Redesigning an antibody Fv against a Leptospira BolA protein

The target is a BolA family transcriptional regulator from an unclassified Leptospira: MRTTRIKNLLTDNFSPSKMEIIDFTNEHRGHSGQDGSDETHIRLHIGGEVFEDLTLLESHRRIQDCLKAEFASGLHALEIHILK

The starting Fv, with its heavy chain (HC) and light chain (LC) each numbered sequentially, is: VH: EVQLVESGGGLVQPGRSLKLSCLASGSTFSSYLMKWIRQAPGKGLEWVASISRSGKVIYYADTVKGRFTISRDNARNTLYLQMTSLRSEDTALYYCAADKYSKSGGLREFWGPGTVVTVSS VL: EIVLTQSPTTMAASPGEKVTLNCLASSSISFITWYQQKSGASPKLWIYGVSTLASGVPNRFSGSGSGTSYSLAISSMEAEDVATYYCLHELNPLKFTFGAGTKLELK

Co-folded model of the target and the binder:
């Protein structure tokens, strides 16, 4: 599952103290319908000590860099919320 | 501005242990991210380990994982590196370094002069 | 796992000459940092966030690049610029990878 891979990658690379991963692909009916690869629209809430030193732009860029293989393999949209 | 001084280096046999210390002064130690960087004679820089302000987030280079333990004592303004199962490849000058980010994303970084570790039979 | 390849390994430049040092990443990244280390001294943070000069760094230095290709440039070489320069990638503020360095000498 994509959400499990994303959870493991972000845990390994950012050691978050708070994290929630929501698949919202169903809110975009025209974009869903893939088999086991349907998790195309992900909402991420993430926080931790690592993000306290980064600007919002830096946080988004580093998370996107970390997940670039998922974008290459069918992730269409990633909504990122940095928790305090 | 923080000032850093490493200590605890020395000559040891392979398989032995050493504990390095890095004493911070001149600024609030607990506000810094801390790291150990080493440099073998005539070689480049190698990151060894890092620790967050609270001490709760820790990373190690693969080459030292399982053998080295980074820790900090914010009350004593001291960073530590406990080294075990030392190998000749661990021979290096060990630096501690401190990072502080500003609200605007600016970075200030401070280094100690290093302490020498020699692992030889 | 990002590997940084610095080129050239050694470079010589005359006073006033433009210098460009290269850092190639094994895959696309967004952030690079540069360090200057003079012989017998601790390294100094020189450029971070690709192009931001650290405090006290002369304006003749610049950083640029994107994707896999990054560089440090000196618009006019000075004798005090003789040093080894390392590029570094940080995945986050606590996890790092260094390049092997480029030694810059005075011709």
């Amino acid at each position: 599952m994509r959400t499990t891979r994303i959870k493991n990658l972000l845990t390994d690379n950012f050691s978050p103290s708070k994290m929630e991963i929501i698949d919202f692909t169903n809110e975009h009916r025209g974009h869903s319908g893939q088999d086991g690869s349907d998790e195309t629209h992900i909402r991420l809430h993430i926080g931790g000590e690592v993000f306290e030193d980064l600007t919002l732009l830096e946080s988004h860029r580093r998370i996107q860099d970390c997940l670039k293989a998922e974008f290459a393999s069918g992730l269409h949209a990633l909504e990122i919320h940095i928790l305090k | 501005e923080v000032q850093l001084v490493e200590s605890g280096g020395g000559l040891v046999q392979p398989g032995r242990s050493l504990k390095l210390s890095c004493l911070a002064s001149g600024s609030t130690f607990s506000s810094y991210l801390m790291k150990w960087i080493r440099q073998a004679p005539g070689k480049g820089l190698e990151w060894v380990a890092s620790i967050s302000r609270s001490g709760k987030v820790i990373y190690y280079a693969d080459t030292v994982k399982g053998r080295f333990t980074i820790s900090r004592d914010n009350a004593r303004n001291t960073l530590y590196l406990q080294m075990t199962s030392l190998r000749s490849e661990d021979t290096a000058l060990y630096y501690c370094a401190a990072d502080k980010y500003s609200k605007s994303g600016g970075l200030r970084e401070f280094w100690g002069p290093g302490t020498v570790v020699t692992v030889s039979s | 796992e990002i590997v940084l390849t610095q080129s050239p390994t050694t470079m010589a430049a005359s006073p006033g000459e433009k210098v460009t040092l290269n850092c190639l990443a094994s895959s696309s990244i967004s952030f690079i940092t540069w360090y200057q280390q003079k012989s017998g001294a601790s390294p100094k943070l020189w450029i971070y966030g690709v192009s931001t000069l650290a405090s006290g760094v002369p304006n003749r230095f610049s950083g640029s690049g994107s994707g896999t290709s990054y560089s440090l440039a000196i618009s006019s070489m000075e004798a005090e610029d003789v040093a080894t320069y390392y590029c570094l990638h940080e995945l986050n503020p606590l996890k790092f990878t260094f390049g092997a360095g480029t030694k810059l000498e005075l011709k």

All structures and binding outcomes here are computed predictions, not measurements.

True or false: with HC L33→I + LC L91→I + LC P93→V, the Fv is predicted to bind less well than the starting design. True, far less well. Originally HC L33 grazes target D53, LC P93 rests on target L54, and LC L91 lies against target N13 and makes a backbone hydrogen bond to target R62. The variant cannot be placed reliably on the target, and no single change can be blamed. The starting design stays.

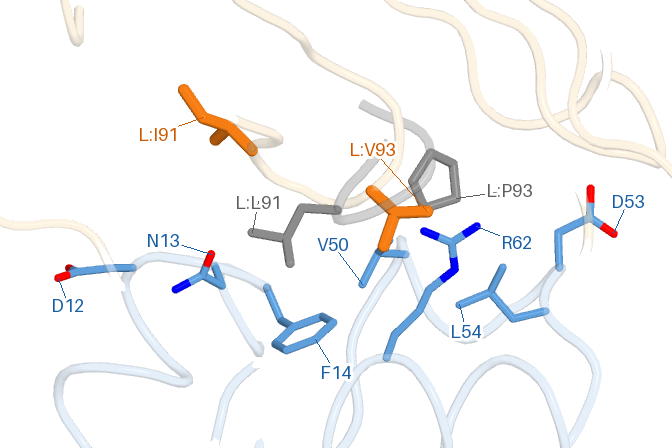
LC P93→V and LC L91→I near target N13, L54 and R62, with old side chains gray, new ones orange and target residues blue. These views use one predicted model apiece and draw its polar contacts as dashes; the description keeps to bonds found in a majority of the models.

Suppose someone swaps in HC Y59→F. Is that an upgrade for predicted binding? Yes, and it becomes the best design so far. The tyrosine hydrogen-bonds to target S15 and to the backbone of target N13, F14 and S15, whereas phenylalanine packs against that stretch. HC V57 and LC L94 gain packing with target E49 and V50 respectively, while hydrogen bonds from HC R53 to target E49 and LC S27 to target K68 disappear. Removing the hydroxyl may let the ring settle more snugly.

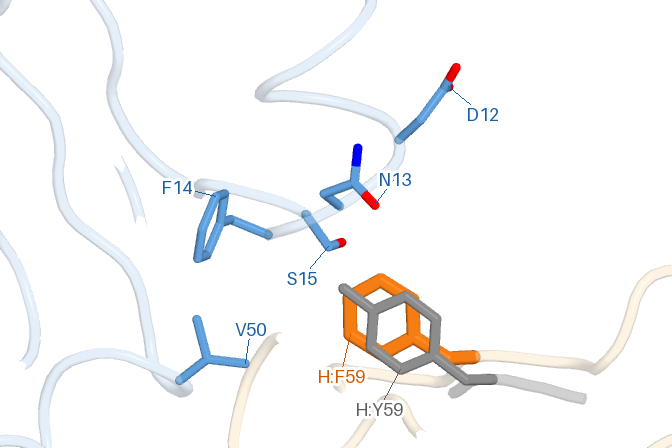
HC Y59→F beside target N13, F14 and S15.

How would you characterise the predicted outcome of HC D99→H? Impaired binding, so the change is dropped. Neither residue keeps a steady hold on the target. HC R53 gains bonds to target E49 and E52, but the new packing by HC V57 and LC L94 is lost. The aspartate may act indirectly, by shaping its loop.

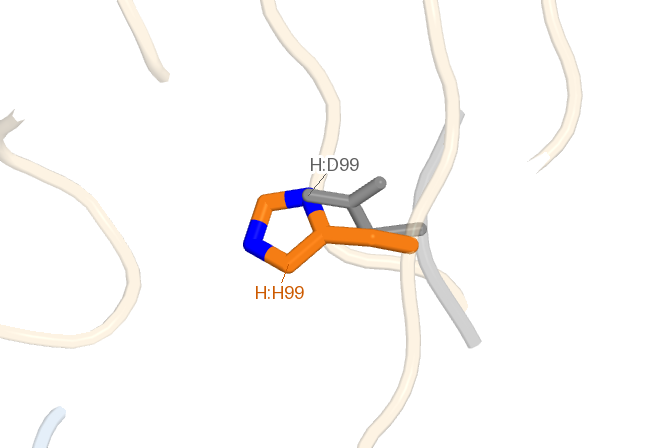
HC D99→H, with no target residue near enough to draw.

True or false: the LC L91→Y variant is expected to outperform the best design so far. False, the two roughly tie, and leucine stays. Its packing against target N13 and backbone hydrogen bond to target R62 give way to glancing contact with target N13, F14 and R62. The contacts do not explain why this costs so little.

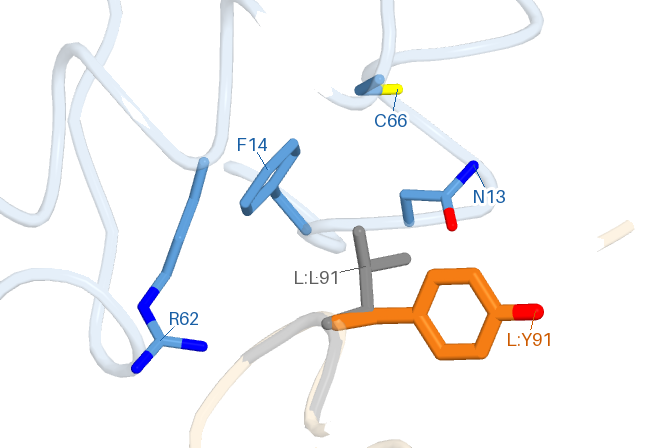
LC L91→Y among target N13, F14, R62 and C66.

True or false: LC S28→N + LC S30→D + LC K95→T boosts predicted affinity. False; it falls sharply, and the changes are discarded. Beforehand, LC S28 makes a backbone hydrogen bond to target K68, LC S30 hydrogen-bonds to target D65 and leans on target R61, and LC K95 hydrogen-bonds to target N13. Afterwards no dependable bound arrangement emerges. Repulsion between the new aspartate and target D65 is plausible, though this step does not isolate it.

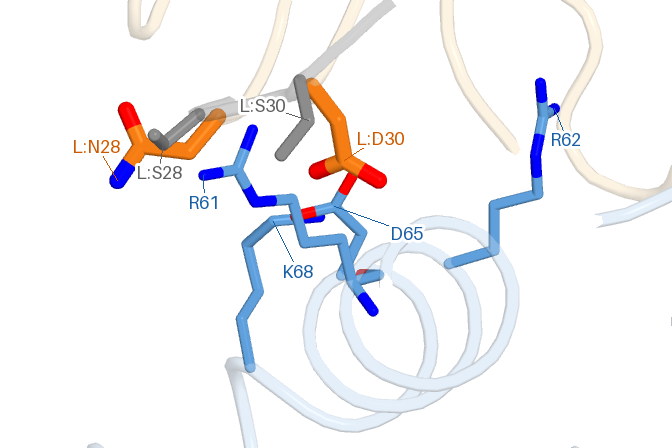
LC S30→D and LC S28→N overlaid on the earlier design's pose, near target R61, D65 and K68.

True or false: with LC S27→F, modelled binding falls short of the best design so far. False; it is about as good, and serine is retained. Serine only brushes target K68, and phenylalanine finds no lasting partner. This position seems to lie at the rim, where a large ring has little to cover.

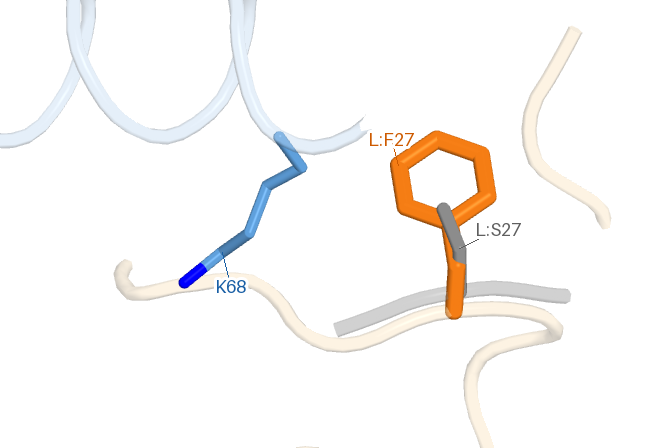
LC S27→F near target K68.

Suppose the change is HC S52→K. Would predicted binding get an upgrade? No, a severe downgrade, so serine stays. This CDR-H2 serine sits against target E49 and hydrogen-bonds to it, while the lysine variant yields no trustworthy complex. Lysine's charge complements glutamate, but there is probably too little room for its long side chain.

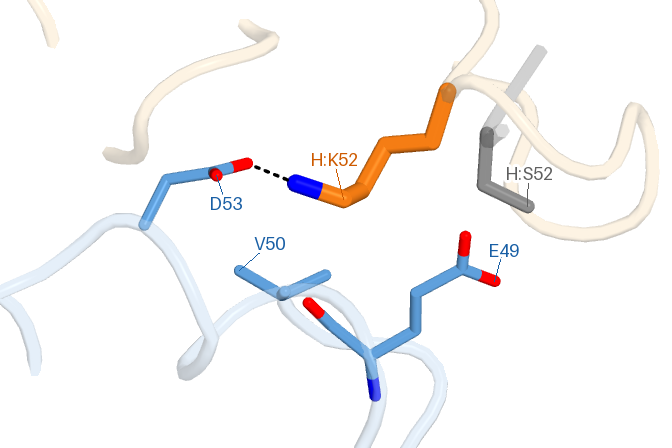
HC S52→K beside target E49, V50 and D53.

What is the computed binding outcome of HC Y101→F + LC S27→T + LC S30→R? Greatly impaired binding, and none of the changes is kept. HC F101 loses the tyrosine's contact with target D53, LC T27 skims target K68 as serine does, and LC L94 leaves target V50. LC R30 trades serine's hydrogen bonds to target D65 for a salt bridge, but brings its positive charge close to target R61. That repulsion may contribute, alongside the lost packing.

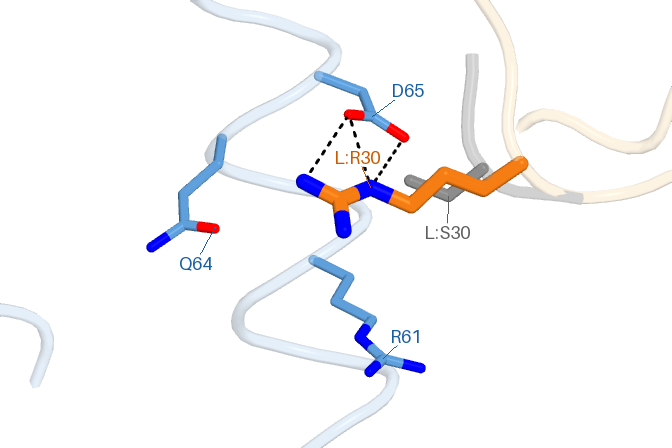
LC S30→R beside target R61, Q64 and D65.

True or false: HC S52→G + HC Y101→R + LC E90→D should outperform the best design so far in predicted binding. True, and all three changes carry forward. HC R101, in CDR-H3, forms a salt bridge with target E58 in place of tyrosine's packing against target D53. HC G52 gives up serine's hydrogen bond to target E49, while LC D90 preserves the salt bridge and backbone hydrogen bond to target R62.

Elsewhere, HC L33 settles onto target D53 and HC R53 regains its backbone bond to target E49, though LC L91 loses its own to target R62. The new charge pair is an attractive explanation, but the smaller residues may also allow a closer fit, so the credit belongs to the set.

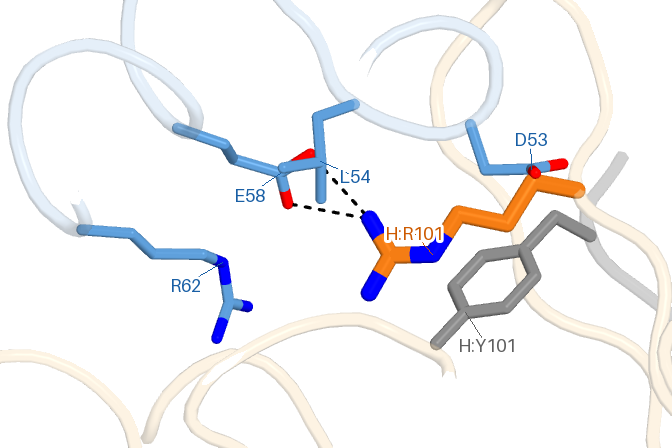
HC Y101→R near target D53, L54, E58 and R62.

True or false: HC K100→R raises the expected affinity. False; it stays about level, and lysine remains. Although this position neighbours HC R101, neither side chain engages the target steadily, so exchanging one positive residue for another presumably matters little.

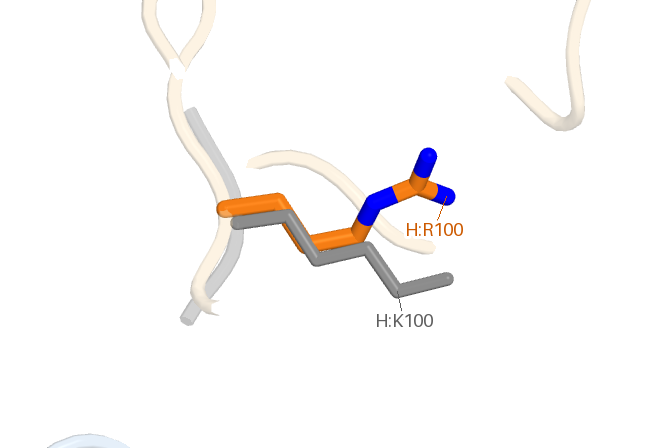
HC K100→R, with no target residue within drawing range.

True or false: after LC L91→V, the Fv is predicted to bind less well than the best design so far. False; it is predicted to bind better, and valine is adopted. Both residues rest against target N13, but LC K95 now adds a hydrogen bond to the backbone of target D12. The shorter, branched side chain may help CDR-L3 seat itself against that helix.

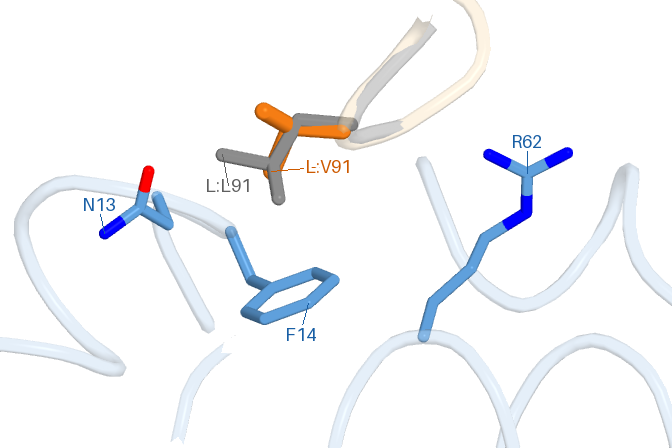
LC L91→V beside target N13, F14 and R62.

Suppose someone follows with LC V91→F. Is that a predicted upgrade? No, more of a wash, so valine stays. The ring only grazes target N13, F14 and R62. LC P93 gains contact with target V50, while HC L33 parts from target D53 and LC K95 from target D12. These shifts may offset one another; as with tyrosine earlier, an aromatic ring is tolerated without clear benefit.

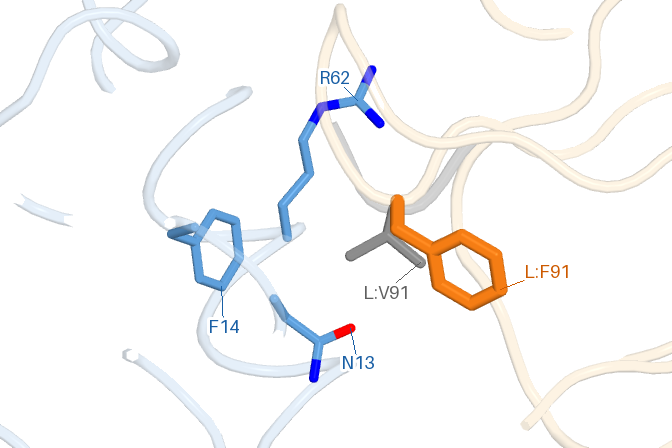
LC V91→F beside target N13, F14 and R62.

How would you describe modelled binding after LC D90→Q? It is impaired, and aspartate is kept. Glutamine retains the backbone hydrogen bond to target R62 but, being neutral, cannot form the salt bridge. With no other contact shifting, this is good reason to infer that the negative charge matters.

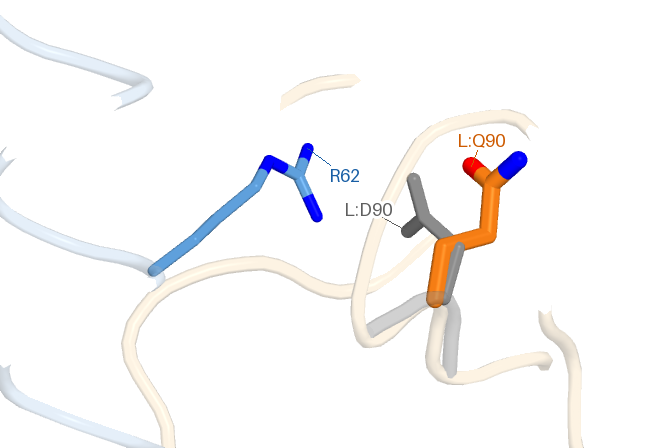
LC D90→Q next to target R62.

True or false: the LC P93→R variant is expected to beat the best design so far. False, it underperforms, and proline stays. Arginine still lies against target L54, and HC R101 and LC V91 even pick up contacts. However, LC L94 loses its packing with target V50, and LC K95 its bond to target D12. Proline's rigid ring may hold CDR-L3 in a shape that serves these neighbours.

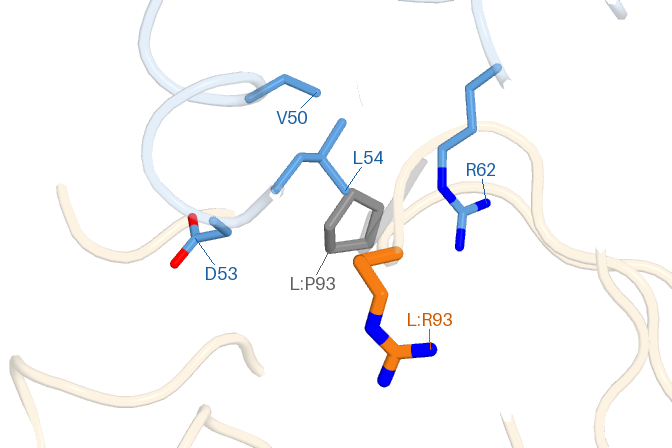
LC P93→R among target V50, D53, L54 and R62.

True or false: HC L33→Q + LC I29→V + LC S30→A increases computed affinity. False; it goes down, and the set is left behind. HC Q33 loses leucine's packing against target D53, and LC A30 loses serine's hydrogen bonds to target D65, which LC position 29 only brushes either way. LC V91 gains a backbone bond to target R62, but LC L94 slips off target V50. The lost leucine or the lost hydroxyl could each account for the decline.

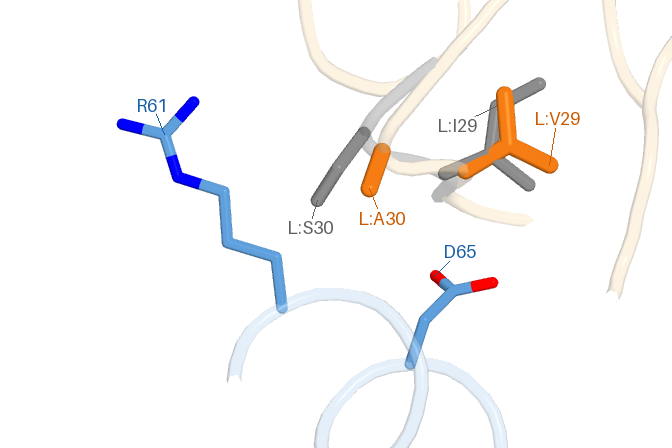
LC S30→A and LC I29→V near target R61 and D65.

True or false: with HC S54→R, predicted binding no longer matches the best design so far. False; it is much the same, and serine remains. Arginine replaces the hydrogen bonds to target E49 with packing and reaches target E52 for a salt bridge, while LC K95 loses its hydrogen bond to target N13. The gains and losses appear to cancel.

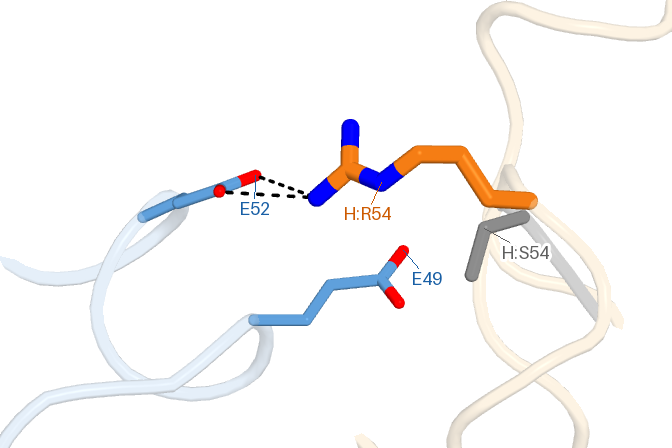
HC S54→R beside target E49 and E52.

Suppose someone introduces HC R101→H + LC D90→E + LC P93→V. Does that upgrade the expected binding? No, it is a large downgrade and is not kept. HC H101 lies against target D53 and forfeits the salt bridge to target E58, while LC E90 maintains the bonds to target R62. LC V93 spreads its contact from target L54 to V50 and D53, as LC L94 loses target V50. Every variant lacking this proline fares worse, which casts suspicion on its removal, but the lost salt bridge may matter too.

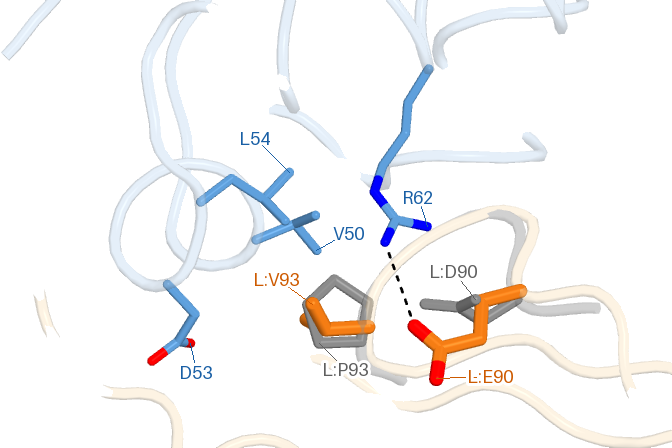
LC P93→V and LC D90→E near target V50, D53, L54 and R62.

What is the predicted binding outcome of LC S27→N? Essentially unchanged binding, so serine stays. Asparagine drops the faint contact with target K68; elsewhere LC S30 gains packing with target R61 and LC K95 loses its bond to target N13. As with phenylalanine here, the side chain seems to count for little.

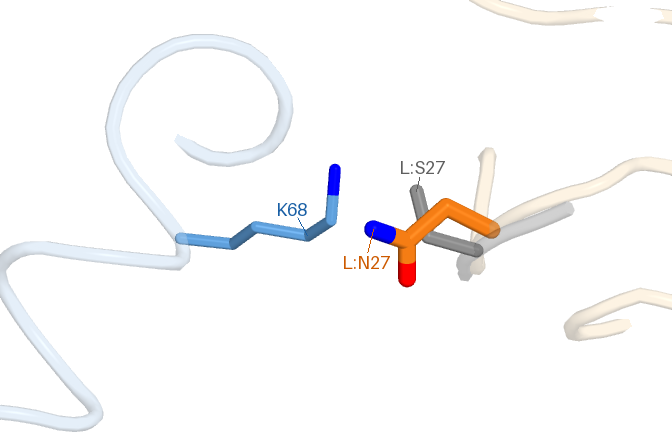
LC S27→N near target K68.

The best design overall carries HC S52→G + HC Y59→F + HC Y101→R + LC E90→D + LC L91→V. It is predicted to bind far better than the starting design, with a confidently modelled interface. Its sequence is: VH: EVQLVESGGGLVQPGRSLKLSCLASGSTFSSYLMKWIRQAPGKGLEWVASIGRSGKVIFYADTVKGRFTISRDNARNTLYLQMTSLRSEDTALYYCAADKRSKSGGLREFWGPGTVVTVSS VL: EIVLTQSPTTMAASPGEKVTLNCLASSSISFITWYQQKSGASPKLWIYGVSTLASGVPNRFSGSGSGTSYSLAISSMEAEDVATYYCLHDVNPLKFTFGAGTKLELK

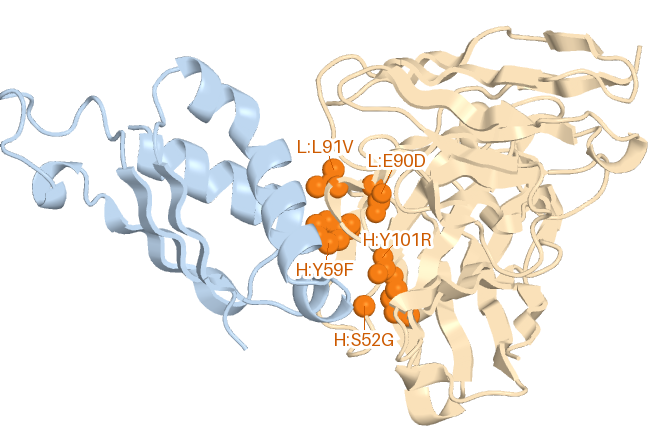
The whole final complex, with the target pale blue, the binder pale orange and side chains that differ from the start as orange spheres.

What, then, does this target want from a binder? The predictions favor complementary charges at particular spots: HC R101 opposite target E58, HC R53 opposite target D53, and an acidic residue at LC 90 opposite target R62. They favor nonpolar packing too, with HC F59 across target N13 to S15, LC V91 on target N13, LC P93 on target L54 and LC L94 on target V50. HC L33, HC V57, LC F31 and LC N92 add further packing, although no step tests them alone. Hydrogen bonds complete the fit, from a small LC S30 to target D65, HC S54 to target E49, and LC K95 to target D12 and N13.

The predictions favor keeping HC 52 small, and argue against lysine there, histidine at HC 99, a neutral amide at LC 90 and replacing LC P93. Less certainly, since the evidence comes from combined changes, they discourage either charge at LC 30, which sits near both target R61 and D65. The single changes tried at LC 27, HC 54 and HC 100, like aromatic rings at LC 91, offer no clear predicted gain.